# Designing a minibinder against elongation factor P hydroxylase

The binder covers a largely helical surface of elongation factor P hydroxylase from Gammaproteobacteria, where hydrophobic side chains lie among acidic and basic ones, bordered by loops. It is an 80-residue, three-helix minibinder that meets this surface mainly with its first and third helices.

Target sequence: MTHQYPDIIDIFNQTFFESFNTKLELGADEPIYLPADEEIPHHRIVFARGFYASALHEIAHWCVAGPERRLLEDFGYWYEPDGRTESVQAEFEKVEIRPQAYEWIIATSAGFPFNVSCDNLHGDFEPDRLAFMNKVHSEVMGIFEAGLPPRVKMLSEALRSFYDVEPLCTSQFIVK

Starting design: GLTPLEKDKILREKGKELMKKYLAKFKAAGGDEAAKEAVVEEAAKEILAVIVEYADDPEMIAYYREDLKPLVKLFFLINQ

Predicted starting complex, target first:
Amino acid sequence: MTHQYPDIIDIFNQTFFESFNTKLELGADEPIYLPADEEIPHHRIVFARGFYASALHEIAHWCVAGPERRLLEDFGYWYEPDGRTESVQAEFEKVEIRPQAYEWIIATSAGFPFNVSCDNLHGDFEPDRLAFMNKVHSEVMGIFEAGLPPRVKMLSEALRSFYDVEPLCTSQFIVK
Amino acid sequence: GLTPLEKDKILREKGKELMKKYLAKFKAAGGDEAAKEAVVEEAAKEILAVIVEYADDPEMIAYYREDLKPLVKLFFLINQ
Repeated sequence: MTHQYPDIIDIFNQTFFESFNTKLELGADEPIYLPADEEIPHHRIVFARGFYASALHEIAHWCVAGPERRLLEDFGYWYEPDGRTESVQAEFEKVEIRPQAYEWIIATSAGFPFNVSCDNLHGDFEPDRLAFMNKVHSEVMGIFEAGLPPRVKMLSEALRSFYDVEPLCTSQFIVK
Repeated sequence: GLTPLEKDKILREKGKELMKKYLAKFKAAGGDEAAKEAVVEEAAKEILAVIVEYADDPEMIAYYREDLKPLVKLFFLINQ
């Protein structure tokens, strides 16, 4: 089965609209979380550029904290600077471990390949992708040991049902 | 009482105010790394208290109890 972003929109909305008053939708150039207001009385997760992976990434961040991106934007989170220094890159990687662990579980539930996102396009410092991948993998192992968080569990079950994916086990999560 | 929409609005406004306050303190610490870390710690504690008061999402609260501090530090490092 191919992975098309309208399917993830439908699956997400069927799973979470009634319970969390939240919908997933495609946006233009940048992702954003839009809280409910008087004009649109439900929350919106907006992913950019129509890529299936981009949708999973935004969903994973929502599953971790809900309004995480919104708080950062409200504080002048800003357009993420290209060419992060080594210390900024280190903090970026710390805050991305859990969302990317959730993303890996969600991607695996859909039968979709997962790759870590730790790029630094400046070119003067290259992140250690394998070290970061190992940290994300360790987080996945801890999540399976503690039990899937409720929103991740709900989405995993919906995705596996749609894509006919076998129940998840830790052996499916391989650092390459 | 407050509706979920009103709570979310207050959360965002109070969070913005606190982040602005503590970013100024972070910048004022200059090259004193221990003072900067103390500012991050204070900011995270106070912002978490607002989240606990106004958020209705237990998963969100649990996440921020563990991870808010590195998020605040990242924000301050980028904006100093």

All structures and outcomes here are model predictions, so experiments might show something different. Each round tests substitutions in the binder against the current lead, the best design so far.

## Round 1: M19F/P70K/L77F

Does M19F/P70K/L77F leave the binder binding better or worse than the starting design?

Prediction: Far worse, with no reliable bound structure. In the starting design, binder Met19 packs on target Phe75, binder Leu77 rests on target Val88 and Glu91, and binder Pro70 grazes the target near Val95. Two rigid aromatic rings may fit poorly, and replacing proline may reshape helix 3, but the effects cannot be separated.

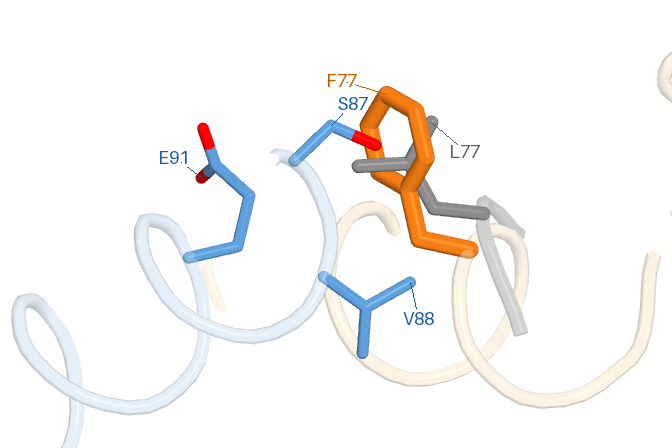
L77F near target Ser87, Val88 and Glu91, with the old side chain gray, the new one orange and target residues blue. In every panel, a dashed line is a polar contact in that particular model; the description keeps to bonds found in a majority of the models.

## Round 2: L11A/G15A

Is L11A/G15A a help, a hindrance or neither?

Prediction: A help, and this becomes the current lead. Binder position 11 has no lasting target contact as either leucine or alanine. Binder Gly15 only brushes target Phe75, while Ala15 also brushes target Leu71. Alanine favors a helix more than glycine does, so a steadier helix 1 is a plausible explanation, though neither substitution is tested alone.

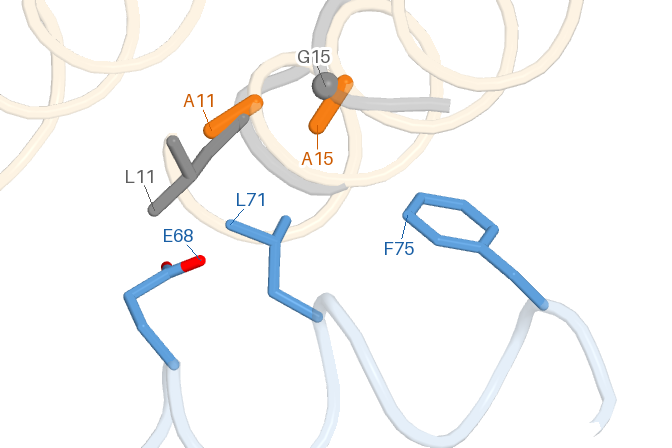
G15A and L11A, with target Glu68, Leu71 and Phe75.

## Round 3: L5M/E66R

Can the L5M/E66R variant out-bind the current lead?

Prediction: No, it roughly ties, and is set aside. Binder Leu5 packs on target Ala36 and Asp37, whereas methionine only skims Ala36. Binder Glu66 loses its salt bridge to target Arg98, as does neighboring Asp67. The new arginine lies against the like-charged Arg98 but pairs with target Glu139, which may offset the losses.

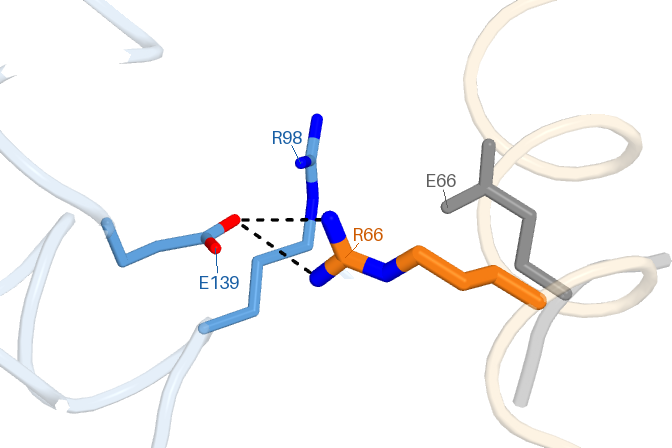
E66R, with target Arg98 and Glu139.

## Round 4: L5R/A15L/K73E

Does L5R/A15L/K73E hurt binding?

Prediction: Yes, severely, and no convincing complex emerges. Binder Leu5 trades its hydrophobic contact with the target's Ala36 loop for a charge, and binder Ala15 grows beside target Leu71 and Phe75. Binder Lys73, which lies against target Glu91, becomes an acid that could repel it. Any of these could contribute.

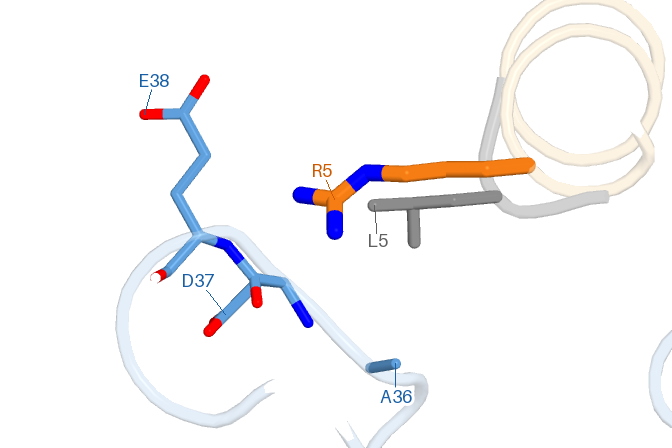
L5R, with target Ala36, Asp37 and Glu38.

## Round 5: I51F/E66S/L77I

Is binding increased, decreased or unchanged by I51F/E66S/L77I?

Prediction: Greatly decreased, with no dependable binding arrangement. In the current lead, binder Ile51 in helix 2 lightly touches target Leu71, and binder Leu77 lightly touches target Ser87, Val88 and Glu91. Serine cannot reproduce the salt bridge from binder Glu66 to target Arg98. The larger phenylalanine and the β-branched isoleucine might also disturb helix packing.

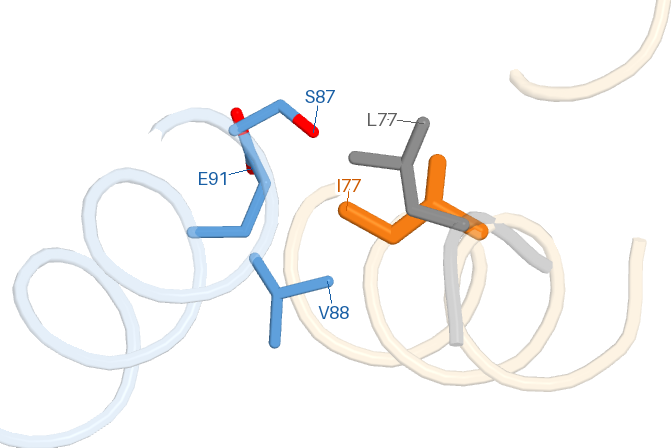
L77I, with target Ser87, Val88 and Glu91.

## Round 6: D8R/E66K

Is binding better after D8R/E66K, or not?

Prediction: It is much worse, and the binder cannot be placed with confidence. Binder Asp8 grazes target Pro35, near Arg70, and binder Glu66 pairs with target Arg98. Both substitutions put positive charge near a target arginine, so repulsion is plausible. Yet the variant in round 3 tolerates arginine at 66, so charge reversal there is not a sufficient explanation.

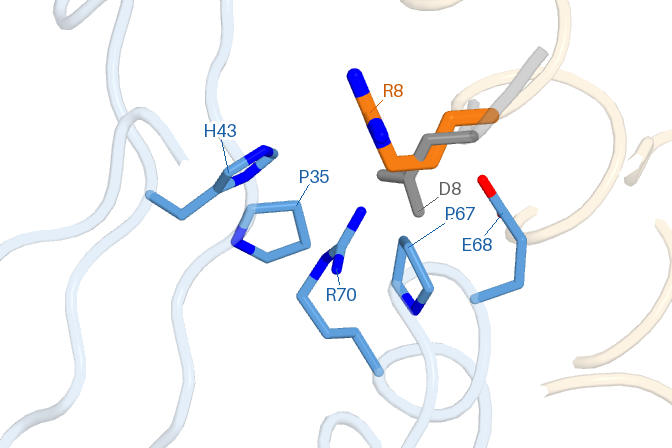
D8R, with target Pro35, His43, Pro67, Glu68 and Arg70.

## Round 7: R12D

Does R12D leave binding better or worse than in the current lead?

Prediction: Neither; it looks about equal, and the lead stays. Binder Arg12 packs on target Pro35 and Arg70 and forms a salt bridge with target Asp74. Aspartate gives up these contacts and sits near the like-charged Asp74, but removes the positive charge beside Arg70. With target charges of both signs nearby, one unfavorable pairing seems to replace another.

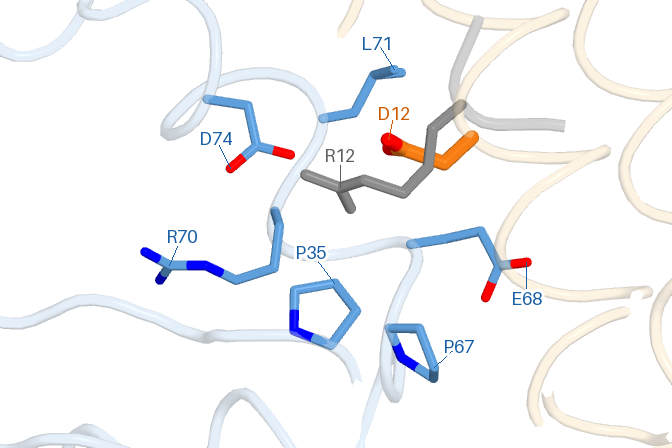
R12D, with target Pro35, Arg70, Leu71 and Asp74.

## Round 8: R12H/D57H/L71V

What is the verdict on R12H/D57H/L71V: help, hindrance or neither?

Prediction: A hindrance. Binder His12 packs on target Leu71 and Asp74, with a hydrogen bond to Asp74 replacing the salt bridge. Binder His57 rests on target Pro67 and lacks aspartate's salt bridge to target Arg151. Binder position 71 still meets target Val95 as the smaller valine. Losing the Arg151 pairing is one likely cost among several.

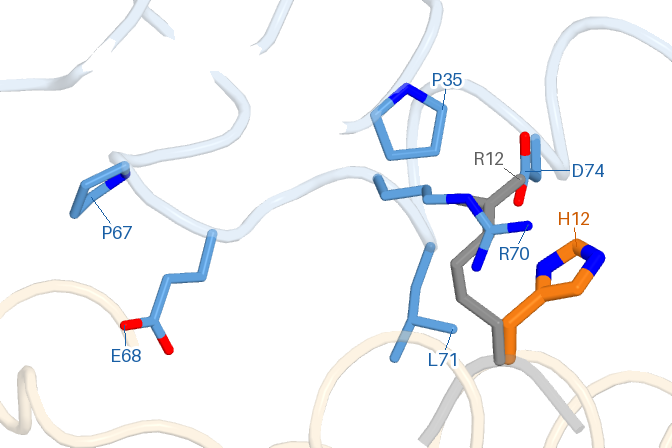
R12H, with target Pro35, Arg70, Leu71 and Asp74.

## Round 9: D57A/K73D/L77K

Can D57A/K73D/L77K out-bind the current lead?

Prediction: No, it falls far short, without a credible bound structure. Alanine at binder position 57 cannot pair with target Arg151. Aspartate at 73 brings negative charge toward target Glu91, and lysine at 77 puts a charge where leucine skims target Val88. Both ends of the interface change at once, so the cause is unresolved.

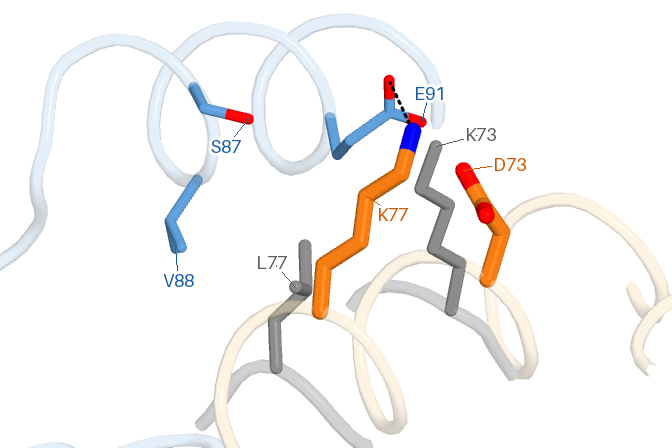
L77K and K73D, with target Ser87, Val88 and Glu91.

## Round 10: L5M/E59R/L74M

Would L5M/E59R/L74M harm binding?

Prediction: Yes, binding suffers. Binder Arg59 keeps glutamate's packing on target Pro150 but loses its salt bridge to target Arg151, and binder Asp57 loses its bridge too. Binder Met74 retains target Glu91 and Phe92 and reaches Val95, while giving up leucine's contacts with Trp78 and Val88. Binder Met5 keeps only target Ala36. As in round 8, the decline accompanies lost pairing with Arg151, which suggests that acids suit this spot.

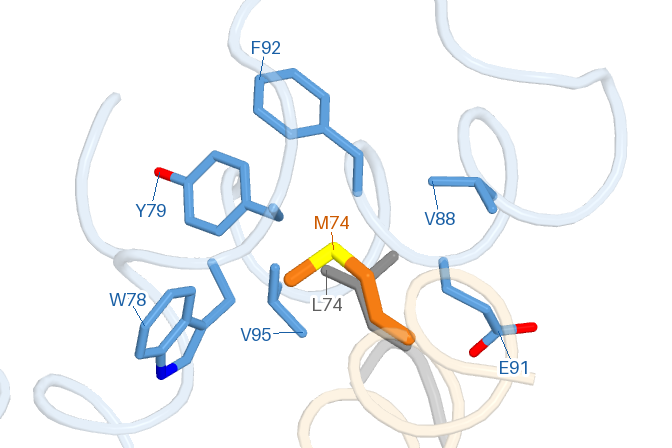
L74M, with target Trp78, Val88, Glu91, Phe92 and Val95.

## Round 11: D8R/A11L/M60Q

Does D8R/A11L/M60Q increase binding, decrease it or leave it unchanged?

Prediction: It decreases it sharply, leaving no trustworthy complex. Binder Met60 packs on target Ala65 and Pro67, a nonpolar spot that may suit glutamine less well. A11L restores the starting residue, which has no stable target contact. D8R again places arginine near target Arg70, and its presence in round 6 as well makes it a suspect.

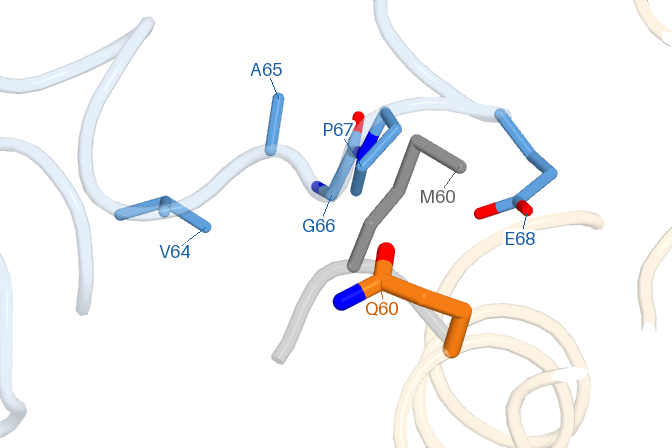
M60Q, with target Val64, Ala65, Gly66, Pro67 and Glu68.

## Round 12: R12W/K16F/L74H

Does binding improve with R12W/K16F/L74H?

Prediction: No, it is far worse, and the binder finds no well-defined position. Tryptophan removes binder Arg12's salt bridge to target Asp74, and phenylalanine replaces binder Lys16 against target Asp74 and Phe75. Two bulky rings may crowd this charged edge. Polar histidine may also be a poor replacement for binder Leu74 among target Trp78, Val88 and Phe92.

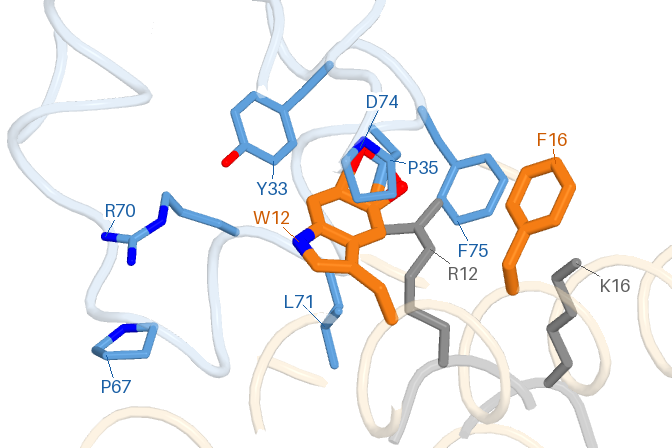
R12W and K16F, with target Pro35, Arg70, Leu71, Asp74 and Phe75.

## Round 13: R12D/M60G/N79H

Is binding better or worse with R12D/M60G/N79H?

Prediction: Far better, and all three substitutions carry forward. Binder Asp12 now forms a salt bridge with target Arg70, though it remains near target Asp74. Binder Gly60 gives up methionine's packing and only brushes target Val64, Ala65 and Arg151. Binder His79 exchanges asparagine's hydrogen bond to the backbone of target Tyr77 for light contact with target Phe75 and Tyr79.

Elsewhere, binder Leu5, Asp8 and Ala55 gain packing on target Glu38, Arg70 and Glu68, respectively. Removing bulk at 60 may let the binder settle differently. R12D alone ties in round 7, so the gain appears to need at least one of the other substitutions.

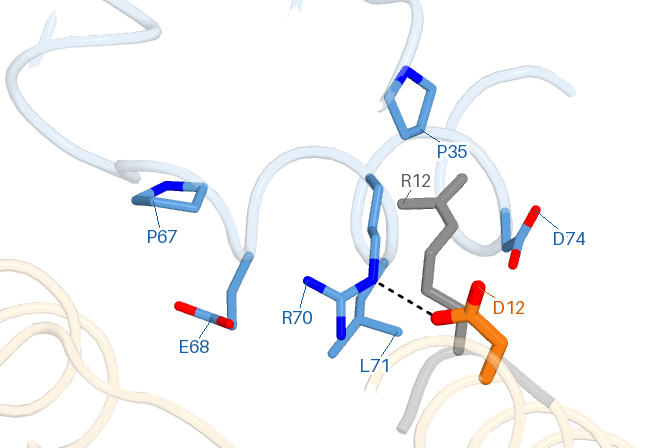
R12D, with target Pro67, Glu68, Arg70, Leu71 and Asp74.

## Round 14: F75M

Does F75M help, hinder or do neither?

Prediction: It helps, and joins the current lead. The binder's phenylalanine packs on target Phe75 and Gly76; methionine keeps Phe75 and reaches target Leu72 instead. Binder Ile78 and His79 gain packing on target Glu80 and Phe75, respectively, and binder Asp12 no longer sits close to target Asp74. A flexible hydrophobic side chain probably fits this patch better than a rigid ring.

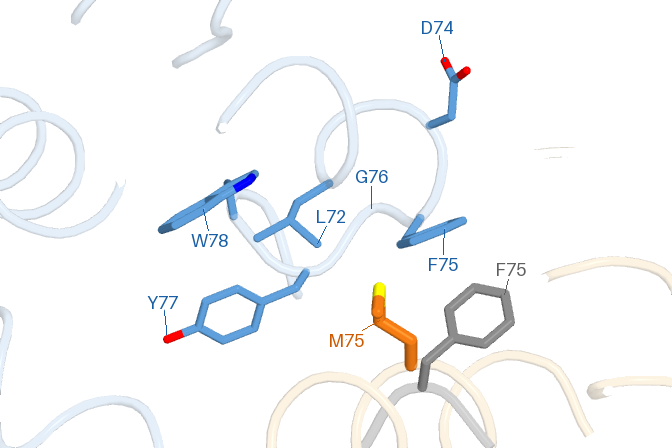
F75M, with target Leu72, Phe75, Gly76 and Tyr77.

## Round 15: A15M

Can the A15M variant out-bind the current lead?

Prediction: No, the two are about level, and alanine stays. Both side chains at binder position 15 pack on target Leu71. Target Val95 gains contact with binder Leu74 and loses it with binder Pro70. The position appears to have room for a longer side chain without rewarding it.

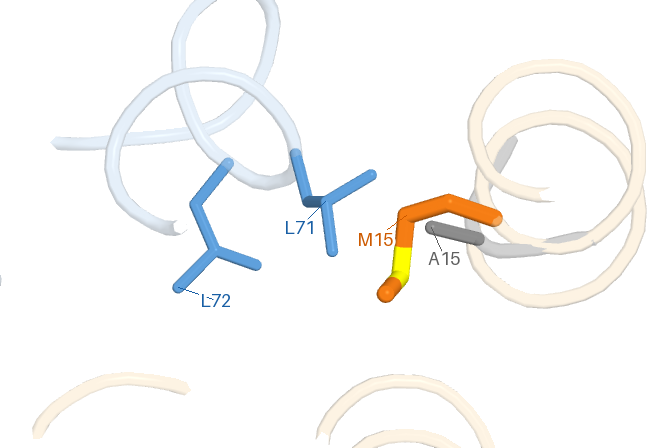
A15M, with target Leu71 and Leu72.

## Round 16: L5I/L48M

Does L5I/L48M come at a cost to binding?

Prediction: Yes, a large one. Binder Ile5 keeps target Ala36 and Asp37 but loses leucine's contact with Glu38. Binder position 48, in helix 2, makes no sustained target contact either way. Binder Glu59 loses packing on target Pro149, while binder Leu71 gains it on target Leu72. These modest shifts do not explain the size of the drop.

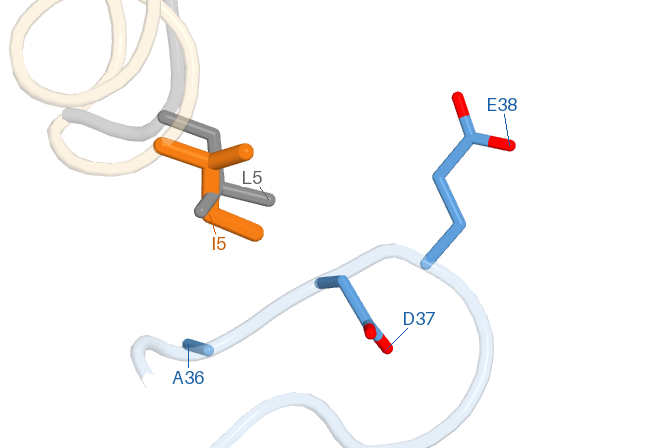
L5I, with target Ala36, Asp37 and Glu38.

## Round 17: D67S

Is binding increased, decreased or unchanged after D67S?

Prediction: Greatly decreased, with no reliable complex. Binder Asp67 forms a salt bridge with target Arg98, which short, neutral serine cannot supply. As the only substitution, it accounts for the drop. The bridge may not be the whole reason, since the variant in round 3 loses it and still ties while keeping the aspartate.

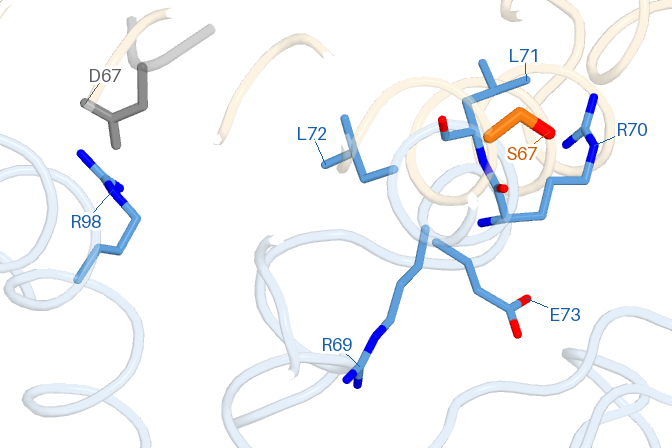
D67S laid onto the earlier design's pose, with target Arg69, Arg70, Leu71, Leu72, Glu73 and Arg98.

## The resulting design

The best design is the lead from round 14, carrying L11A/R12D/G15A/M60G/F75M/N79H. It has a confidently modelled interface and is predicted to bind far better than the starting design.

Final sequence: GLTPLEKDKIADEKAKELMKKYLAKFKAAGGDEAAKEAVVEEAAKEILAVIVEYADDPEGIAYYREDLKPLVKLMFLIHQ

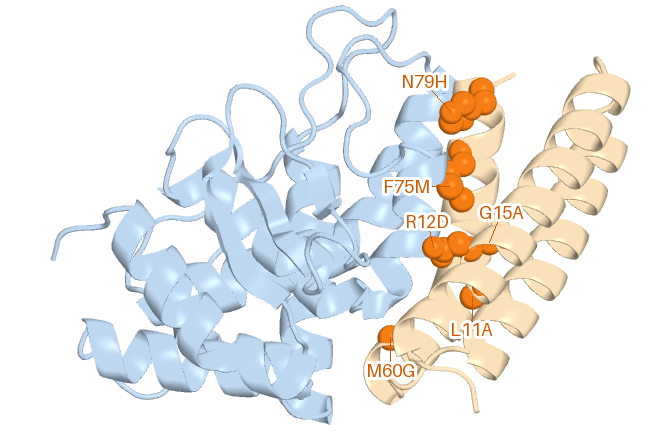
The final complex, with the target pale blue, the binder pale orange and the side chains that differ from the start as orange spheres.

## What this target wants from a binder

The predictions favor acidic side chains facing three target arginines. Binder Asp67 and Glu66 pair with Arg98, Asp57 and Glu59 with Arg151, and Asp8 and Asp12 with Arg70. The evidence is most direct for Asp67, while position 66 shows some tolerance. Binder Lys16 and Lys73 supply the opposite charge to target Asp74 and Glu91.

Among these charges, the models favor hydrophobic packing. Binder Tyr63 and Tyr64 cover target Ala65 and its neighbors, while binder Leu71, Leu74 and Leu77 together cover target Tyr77, Val88, Phe92 and Val95. Binder Met19 and Met75 meet target Phe75, with methionine preferred to phenylalanine at 75. Binder Leu5 rests on the target's Ala36 loop. Alanine suffices at binder position 15, and Gly60 and His79 are favored as a set with Asp12.

The predictions argue against serine at binder position 67. More tentatively, because these substitutions come in groups, they discourage arginine at 8, removing the acids at 57 or 59, placing an acid at 73, adding large rings at 12 and 16, and replacing the leucines at 74 and 77.